# A minibinder against an AraC-family regulator from Proteus

The binder covered a surface of β-strands and neighbouring loops on its target, an AraC-family transcriptional regulator from Proteus, possibly represented here by a single domain. Every structure and outcome below came from computational prediction, and no binding was measured.

Target sequence: MNTIQCGENTKQDCVIQKLSYFYPQYQILENNQKALYIIRNNALVLQNCTNTITINKDQIIFLQQGNYTIKTLGNEPCETIYIPLSDDFLRNFMSKNSDILSNIDREENFSSAFICFEDSPLIHFCSNGFDYLSSQNCPDTFTQLRIEEMLILLLSSEQGANLMALLRQLSHRQVDRFENIYGKKPSKKLEAKTVCSRVWYGSHHI

Starting binder sequence: MDEEERRREIRRLAREVLESEDKEEVYSLLQKLLAAALDNEFQEIFFEAFDDVGGDNFLEKAQEIIRKVLERLDEEEQ

A model of the two together, with the target as the first chain:
């Protein structure tokens, strides 16, 4: 099967997973939940119906629900850290941090399905903490605080206005209705039926 | 097994591509076609279409590629 599924069947927050992708040719990525992807090694090509982007080591992607196409560049696996972000988690995050967030500008017209963030010293330090959290049996509270720290760092970054625009849509009733009008696609139910014994959701190394 | 059913599904999806003028719909149909591909040769044909995603001529290129797929399926039935 040439389909990779992320966020399927989970609504748990404070989950941090290490994922390894090696797809030298295009594969379908079904992203079923908003998420952060942190690129730890190699590079990944990501595309939707309108955009193609290359994400390099130490860059971070905020990815909305949708179907994407991916492939890896080079001969090595692309190692990532996957952090699912439920709508409820994000709404609570915004409510808890409203004082800090009120000072962050937003891009009124931003509508992209994903945002790529550049690395920086503080973002890099925070990202390294996730390597330990994924291997440790930490209380959910510690994991939650580290994810919220990352979100604040991303919102304070160069692309923060774009992220703020997407997050504000979650707290507004009319935004949900607005997205259904402008973002709604005529779609048929997709059936992914491809056999690929070397492509598997999760950890993979050649 | 599923090979004849896959051929019918590929043919159905291919016709939907030719009838569509919506980039988002075509992209979704190409993803379904890639998933349904019978062998590496079909997959390589579909990979070409993904290289043009986001380009101004994506719909025209996708339709060209899909016509090749339909011609190939017709030849294999003969």

The 78-residue helical binder met this surface through helix 2, helix 3 and nearby loop residues. Each variant was built on, and compared with, the best design so far, called the baseline. All mutations were in the binder, and residues of its partner are labelled "target".

## Helix 2 and the loop after helix 3

The first mutation was Y27→V. This helix 2 tyrosine lay against target N48 and C49 and hydrogen-bonded to target T69 and to the backbones of target Q47 and T69. The mutation was predicted to be strongly affinity-reducing. No reliable bound arrangement emerged, perhaps because valine was too short to fill the space left by the ring.

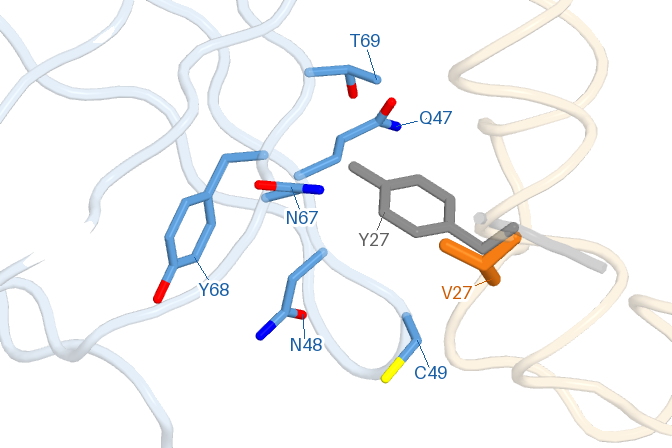
Y27→V beside target Q47, N48, C49 and T69, with the old side chain gray, the new one orange and target residues blue. Dashes in these pictures mark polar contacts in a single prediction; the text follows the consensus of the predictions, so the two can differ.

Y27→F removed only the hydroxyl from the same tyrosine. Against the baseline, the computed outcome was positive for binding. The phenylalanine rested on target Q47, N48 and C49 without the former hydrogen bonds, and binder Q31 gained contact with target T69. Together with the valine result, this suggested that the ring mattered more than the hydroxyl, whose bonds may not have repaid the cost of leaving water. F27 entered the baseline.

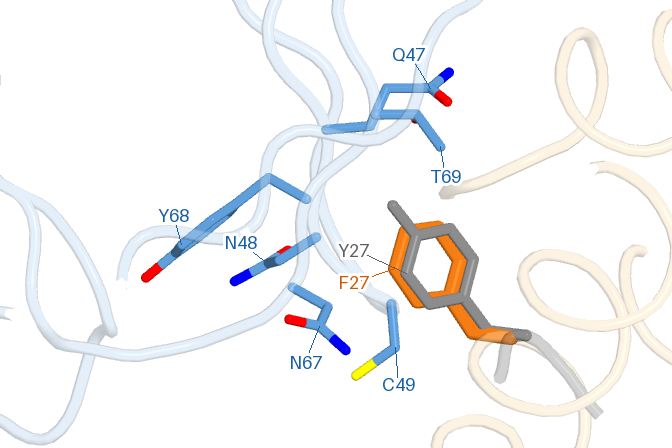
Y27→F beside target Q47, N48, C49 and T69.

V53→F enlarged a residue in the loop after helix 3, where valine touched target Q47 and C49 and its backbone hydrogen-bonded to target T52. The model indicated a likely major setback. It could not place the binder with confidence, so crowding by the larger ring remained only a possible explanation.

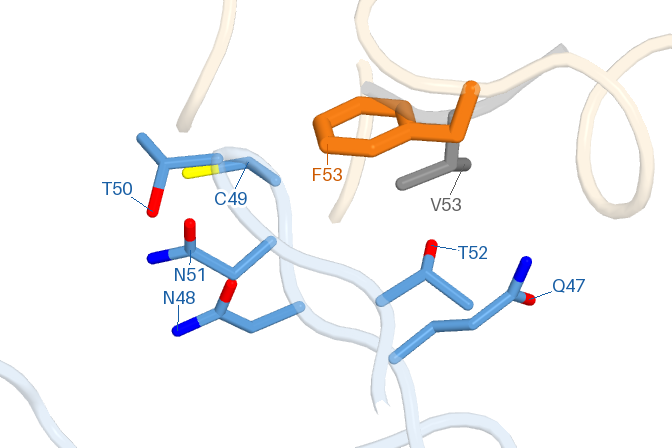
V53→F beside target Q47, C49 and T52.

L34→T altered a helix 2 leucine that leaned on target Y26 and I28 and made a backbone hydrogen bond to target N2. The modelled interface was plausibly much less stable. Threonine touched only target M1, and binder Q43 lost its hydrogen bond to target N2. A shorter, more polar side chain probably could not reproduce the fit of leucine.

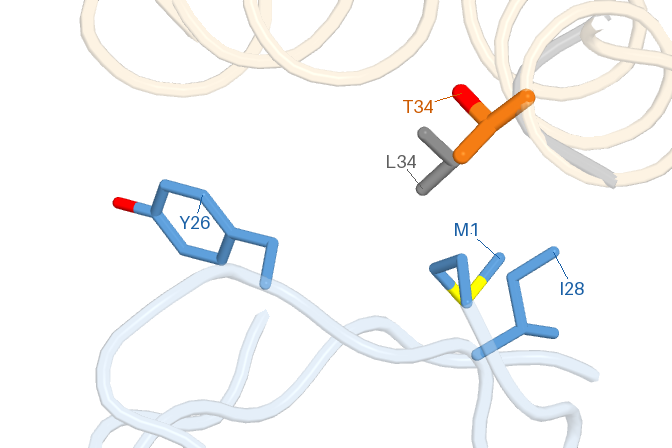
L34→T beside target M1, Y26 and I28.

A35→R lengthened the next residue, an alanine that only grazed target N2, T3 and I28. The variant's predicted affinity for the target increased. Arginine hydrogen-bonded to target T3, lay along target I28 and formed a salt bridge with target E30. Elsewhere, binder D51 gained a salt bridge with target K71, while the contacts of binder Q43 with target N2 and binder V53 with target C49 disappeared. Arginine probably suited the site because its aliphatic stem could cover a hydrophobic residue while its charged tip reached polar partners. R35 was kept.

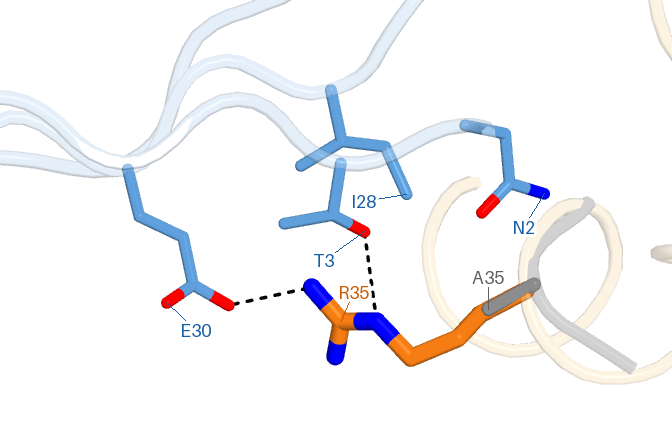
A35→R beside target N2, T3, I28 and E30, with the old binder laid onto the new pose.

## Outlying positions, helix 3 and its adjoining loops

One variant combined N40→S, in the loop after helix 2, with K68→R and R72→K in helix 4. None of the original residues made steady contact with the target. By the model's reckoning, this variant was a stronger binder than the baseline. The replacements also stayed clear of the target, so contacts did not explain the gain, and no single mutation could be credited. All three were carried forward.

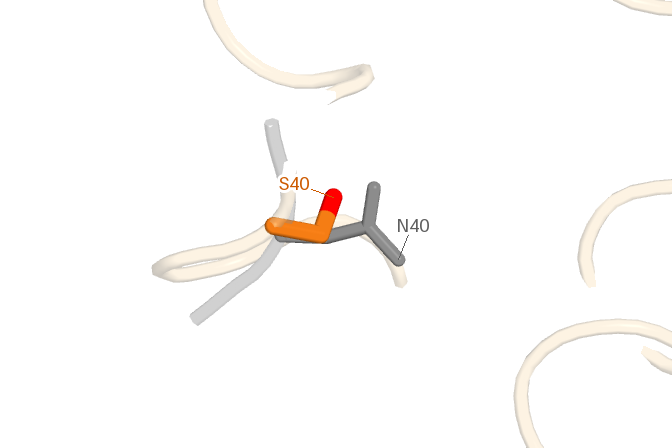
N40→S, with no target residue close enough to be drawn.

E24→W, F47→L and V53→Q were introduced together. E24 in helix 2 had touched target C49, and F47 in helix 3 had covered target Q25 and Y26. V53 had met target Q47, with its backbone bonded to target T52. The set was predicted to be severely affinity-reducing, and no dependable complex was obtained. Added bulk, a lost ring or new polarity could each have contributed, but their effects could not be separated.

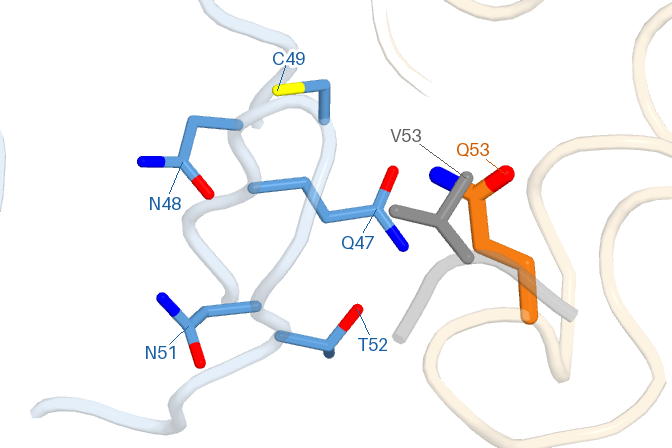
V53→Q beside target Q47, C49 and T52, with the variant laid onto the earlier design's pose.

Another variant joined Q31→S, F50→H and G54→N. Q31 in helix 2 had lain against target I28 and T69 and hydrogen-bonded to the backbone of target Y68. F50 in helix 3 had contacted target Y26 and T69, with a backbone hydrogen bond to target Q47, while the loop residue G54 brushed target T50, N51 and T52. The computed outcome relative to the baseline was strongly negative for binding. The binder's placement became uncertain, and no one mutation could be blamed.

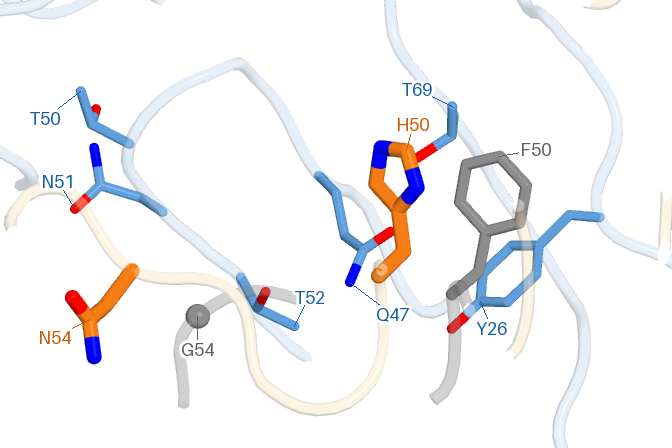
F50→H and G54→N beside target Y26, Q47, T50, N51, T52 and T69.

G55→E changed a loop glycine with no lasting target contact. The prediction marked it as a likely large setback, with no convincing bound structure. Contacts offered no explanation, although glycine can adopt backbone angles that glutamate disfavors, and the loop may have needed them.

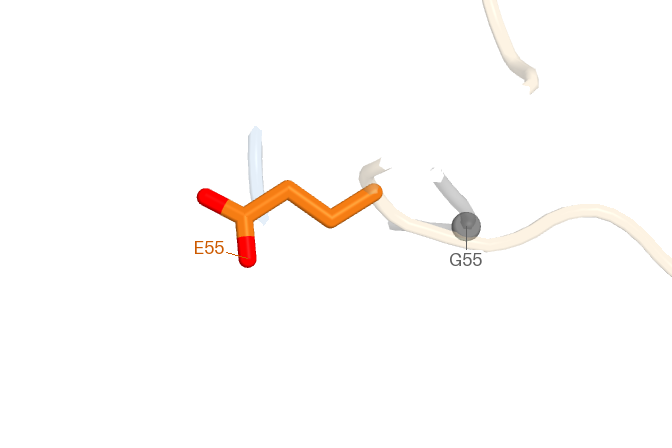
G55→E, with the variant laid onto the earlier design's pose and no target residue close enough to be drawn.

F50→L replaced the ring that lay on target Y26 and T69. In the model, the interface was plausibly far less stable. The binder found no well-defined position. Leucine remained hydrophobic, so the site appeared to depend on the particular size and shape of phenylalanine.

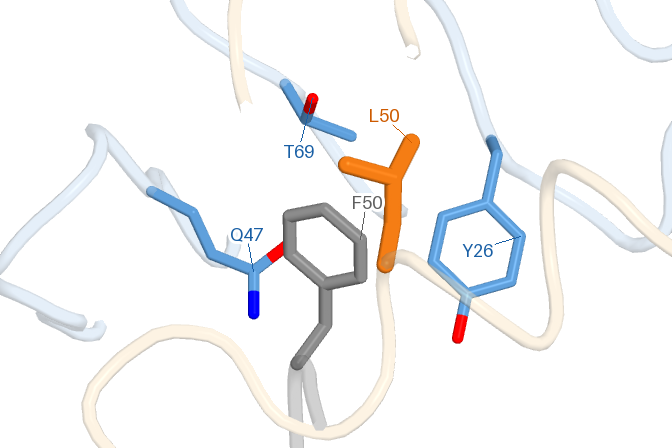
F50→L beside target Y26, Q47 and T69.

## The interface rim and the outer helices

L38→P altered the loop after helix 2, where leucine rested on target M1 and N2. The variant's predicted affinity was roughly maintained. Proline kept only a glancing contact with target N2, suggesting that packing here against the target's N-terminus contributed little. The baseline retained L38.

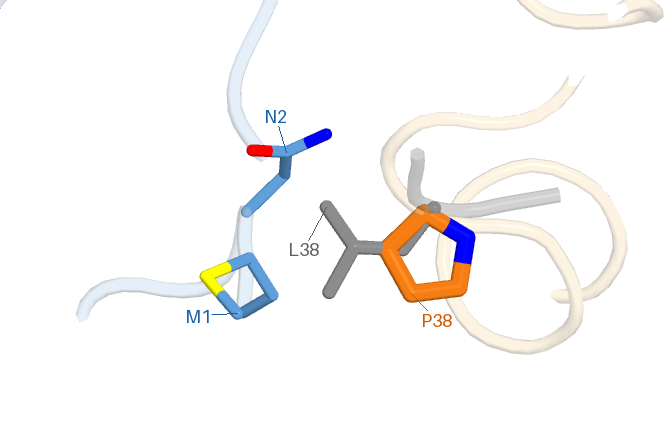
L38→P beside target M1 and N2, with the old binder laid onto the new pose.

E71→A removed a charge from a helix 4 position without a persistent target contact. The model judged the variant about as good a binder as the baseline. Alanine likewise remained off the interface and is well suited to helices, which probably explained the tolerance. The mutation was not kept.

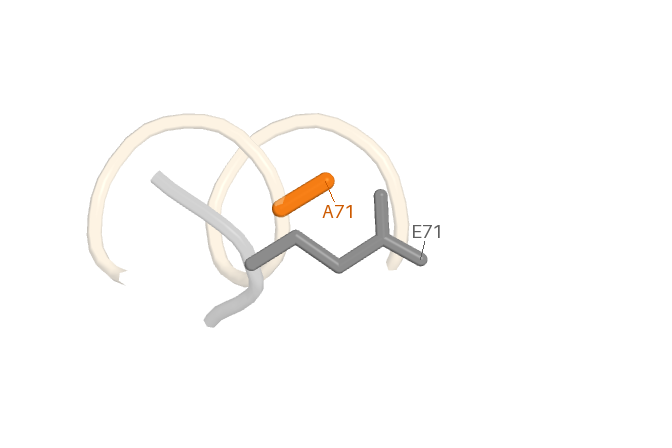
E71→A, with no target residue close enough to be drawn.

E16→R reversed a charge in helix 1, also at a position that did not steadily touch the target. It was predicted to be essentially affinity-neutral. Arginine found no stable partner on the target, so the charge here seemed to matter little. The baseline was unchanged.

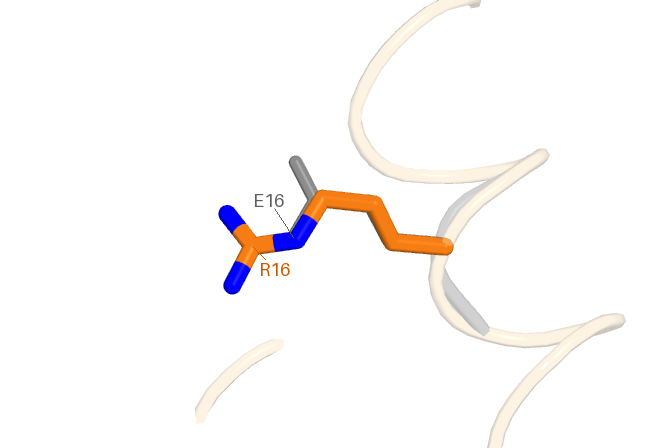
E16→R, with the old binder laid onto the new pose and no target residue close enough to be drawn.

## The contact faces of helices 2 and 3

L34→F returned to the helix 2 leucine, whose only steady contact in the current baseline was its backbone hydrogen bond to target N2. The computed result was sharply negative for binding. Phenylalanine reached target I28, and binder V53 regained target C49, but the bond to target N2 vanished and binder F27 lost contact with target Q47. The larger ring may have shifted helix 2 out of its preferred position.

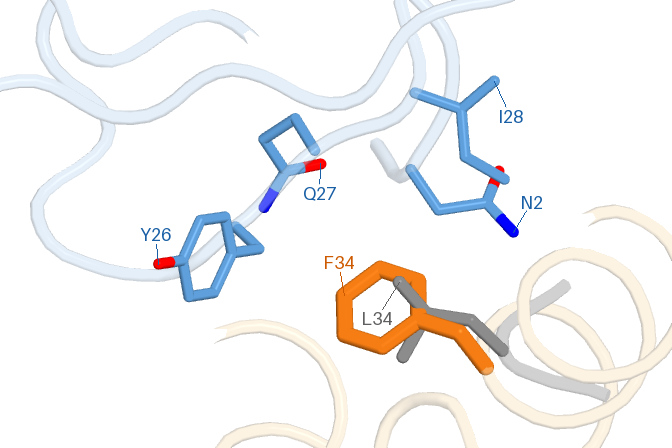
L34→F beside target N2, Y26 and I28.

D51→N neutralized a helix 3 aspartate that hydrogen-bonded to target Y26. In the model, this was likely a substantial setback. Asparagine preserved the hydrogen bond, and binder V53 again touched target C49, so lost contacts did not account for the result. The negative charge may have mattered, by strengthening that bond or attracting target K71, although the salt bridge seen earlier was not a steady feature of this baseline.

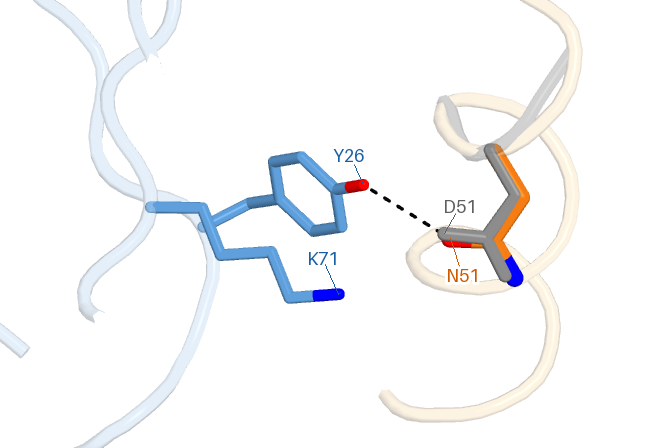
D51→N beside target Y26 and K71, with the old binder laid onto the new pose.

L34→V shortened the leucine whose backbone bonded to target N2. The predicted interface was plausibly much less stable. Valine kept that bond and also packed against target N2, leaving no obvious cause among the contacts. Valine and threonine both branch close to the backbone and favor helices less than leucine does, while phenylalanine is bulkier. The three results therefore suggested a need for leucine's shape, beyond hydrophobicity alone.

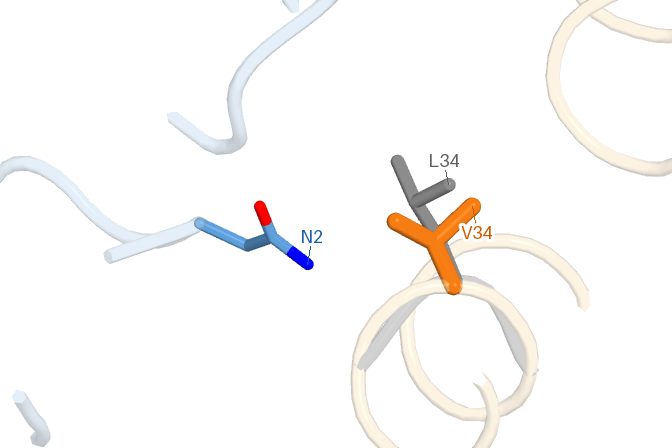
L34→V beside target N2, with the old binder laid onto the new pose.

F50→Y added a hydroxyl to the ring contacting target Y26 and T69. The variant's computed affinity decreased greatly. Tyrosine retained those contacts and the backbone bond to target Q47. Binder V53 picked up target C49, while binder R35 lost its packing on target I28. These modest shifts did not clearly explain so large an effect, but with the leucine result they suggested a closely fitted site with little tolerance for an extra polar group.

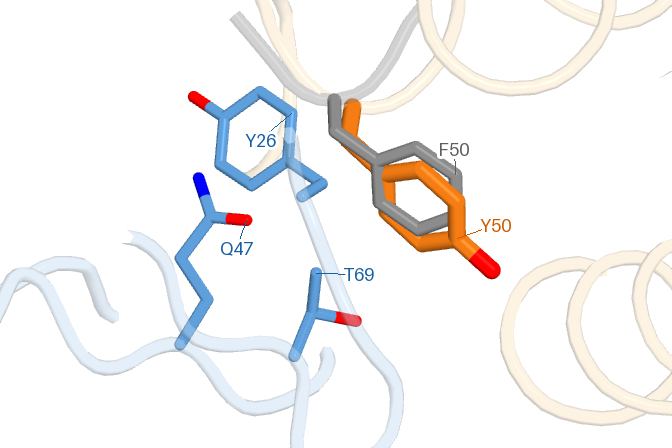
F50→Y beside target Y26, Q47 and T69.

Q31→R lengthened and charged the glutamine that touched target I28 and T69 and hydrogen-bonded to the backbone of target Y68. By the model's reckoning, the variant was a far weaker binder than the baseline. Arginine preserved these contacts and added one with target N67, so the contacts did not reveal the cause. Unlike R35, it formed no salt bridge, and its charge may have been confined without compensation.

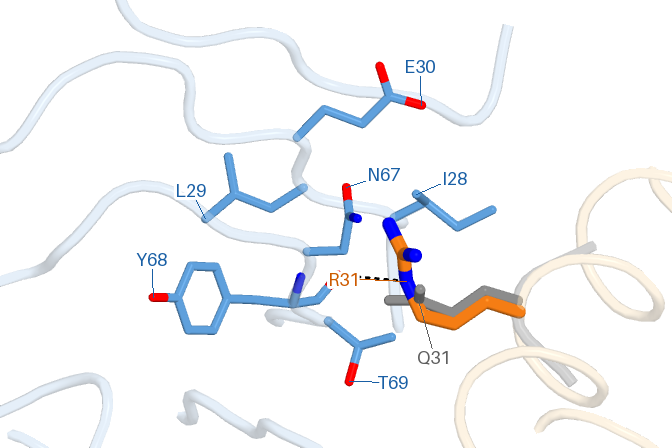
Q31→R beside target I28, N67, Y68 and T69.

## The interface as a whole

The best design carried Y27→F, A35→R, N40→S, K68→R and R72→K. It was predicted to bind far better than the starting design, with a confidently modelled interface.

Final binder sequence: MDEEERRREIRRLAREVLESEDKEEVFSLLQKLLRAALDSEFQEIFFEAFDDVGGDNFLEKAQEIIRRVLEKLDEEEQ

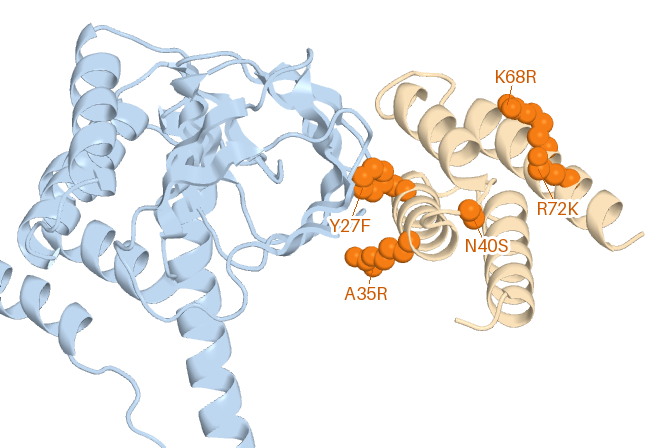
The whole final complex, with the target pale blue, the binder pale orange and side chains that differ from the start shown as orange spheres.

The predictions favored phenylalanine at two binder positions: F27 against target Q47, N48, C49, Y68 and T69, and F50 against target Y26 and T69. At both, tyrosine and the aliphatic residue tested did worse. Around these rings, they favored a neutral glutamine at 31 bonding to the backbone of target Y68, leucine at 34, a long cationic arginine at 35 reaching target T3, I28 and E30, and a negatively charged aspartate at 51 beside target Y26. Binder E24 and F47 also contacted the target but were never changed alone.

In the loop after helix 3, the predictions favored a compact valine at 53 and glycine at 55, while binder positions 16, 38 and 71 tolerated the changes tried. They argued against extra bulk at 34 or 53, β-branched residues at 27 or 34, arginine at 31 and loss of charge at 51, even where a replacement appeared to keep the original contacts.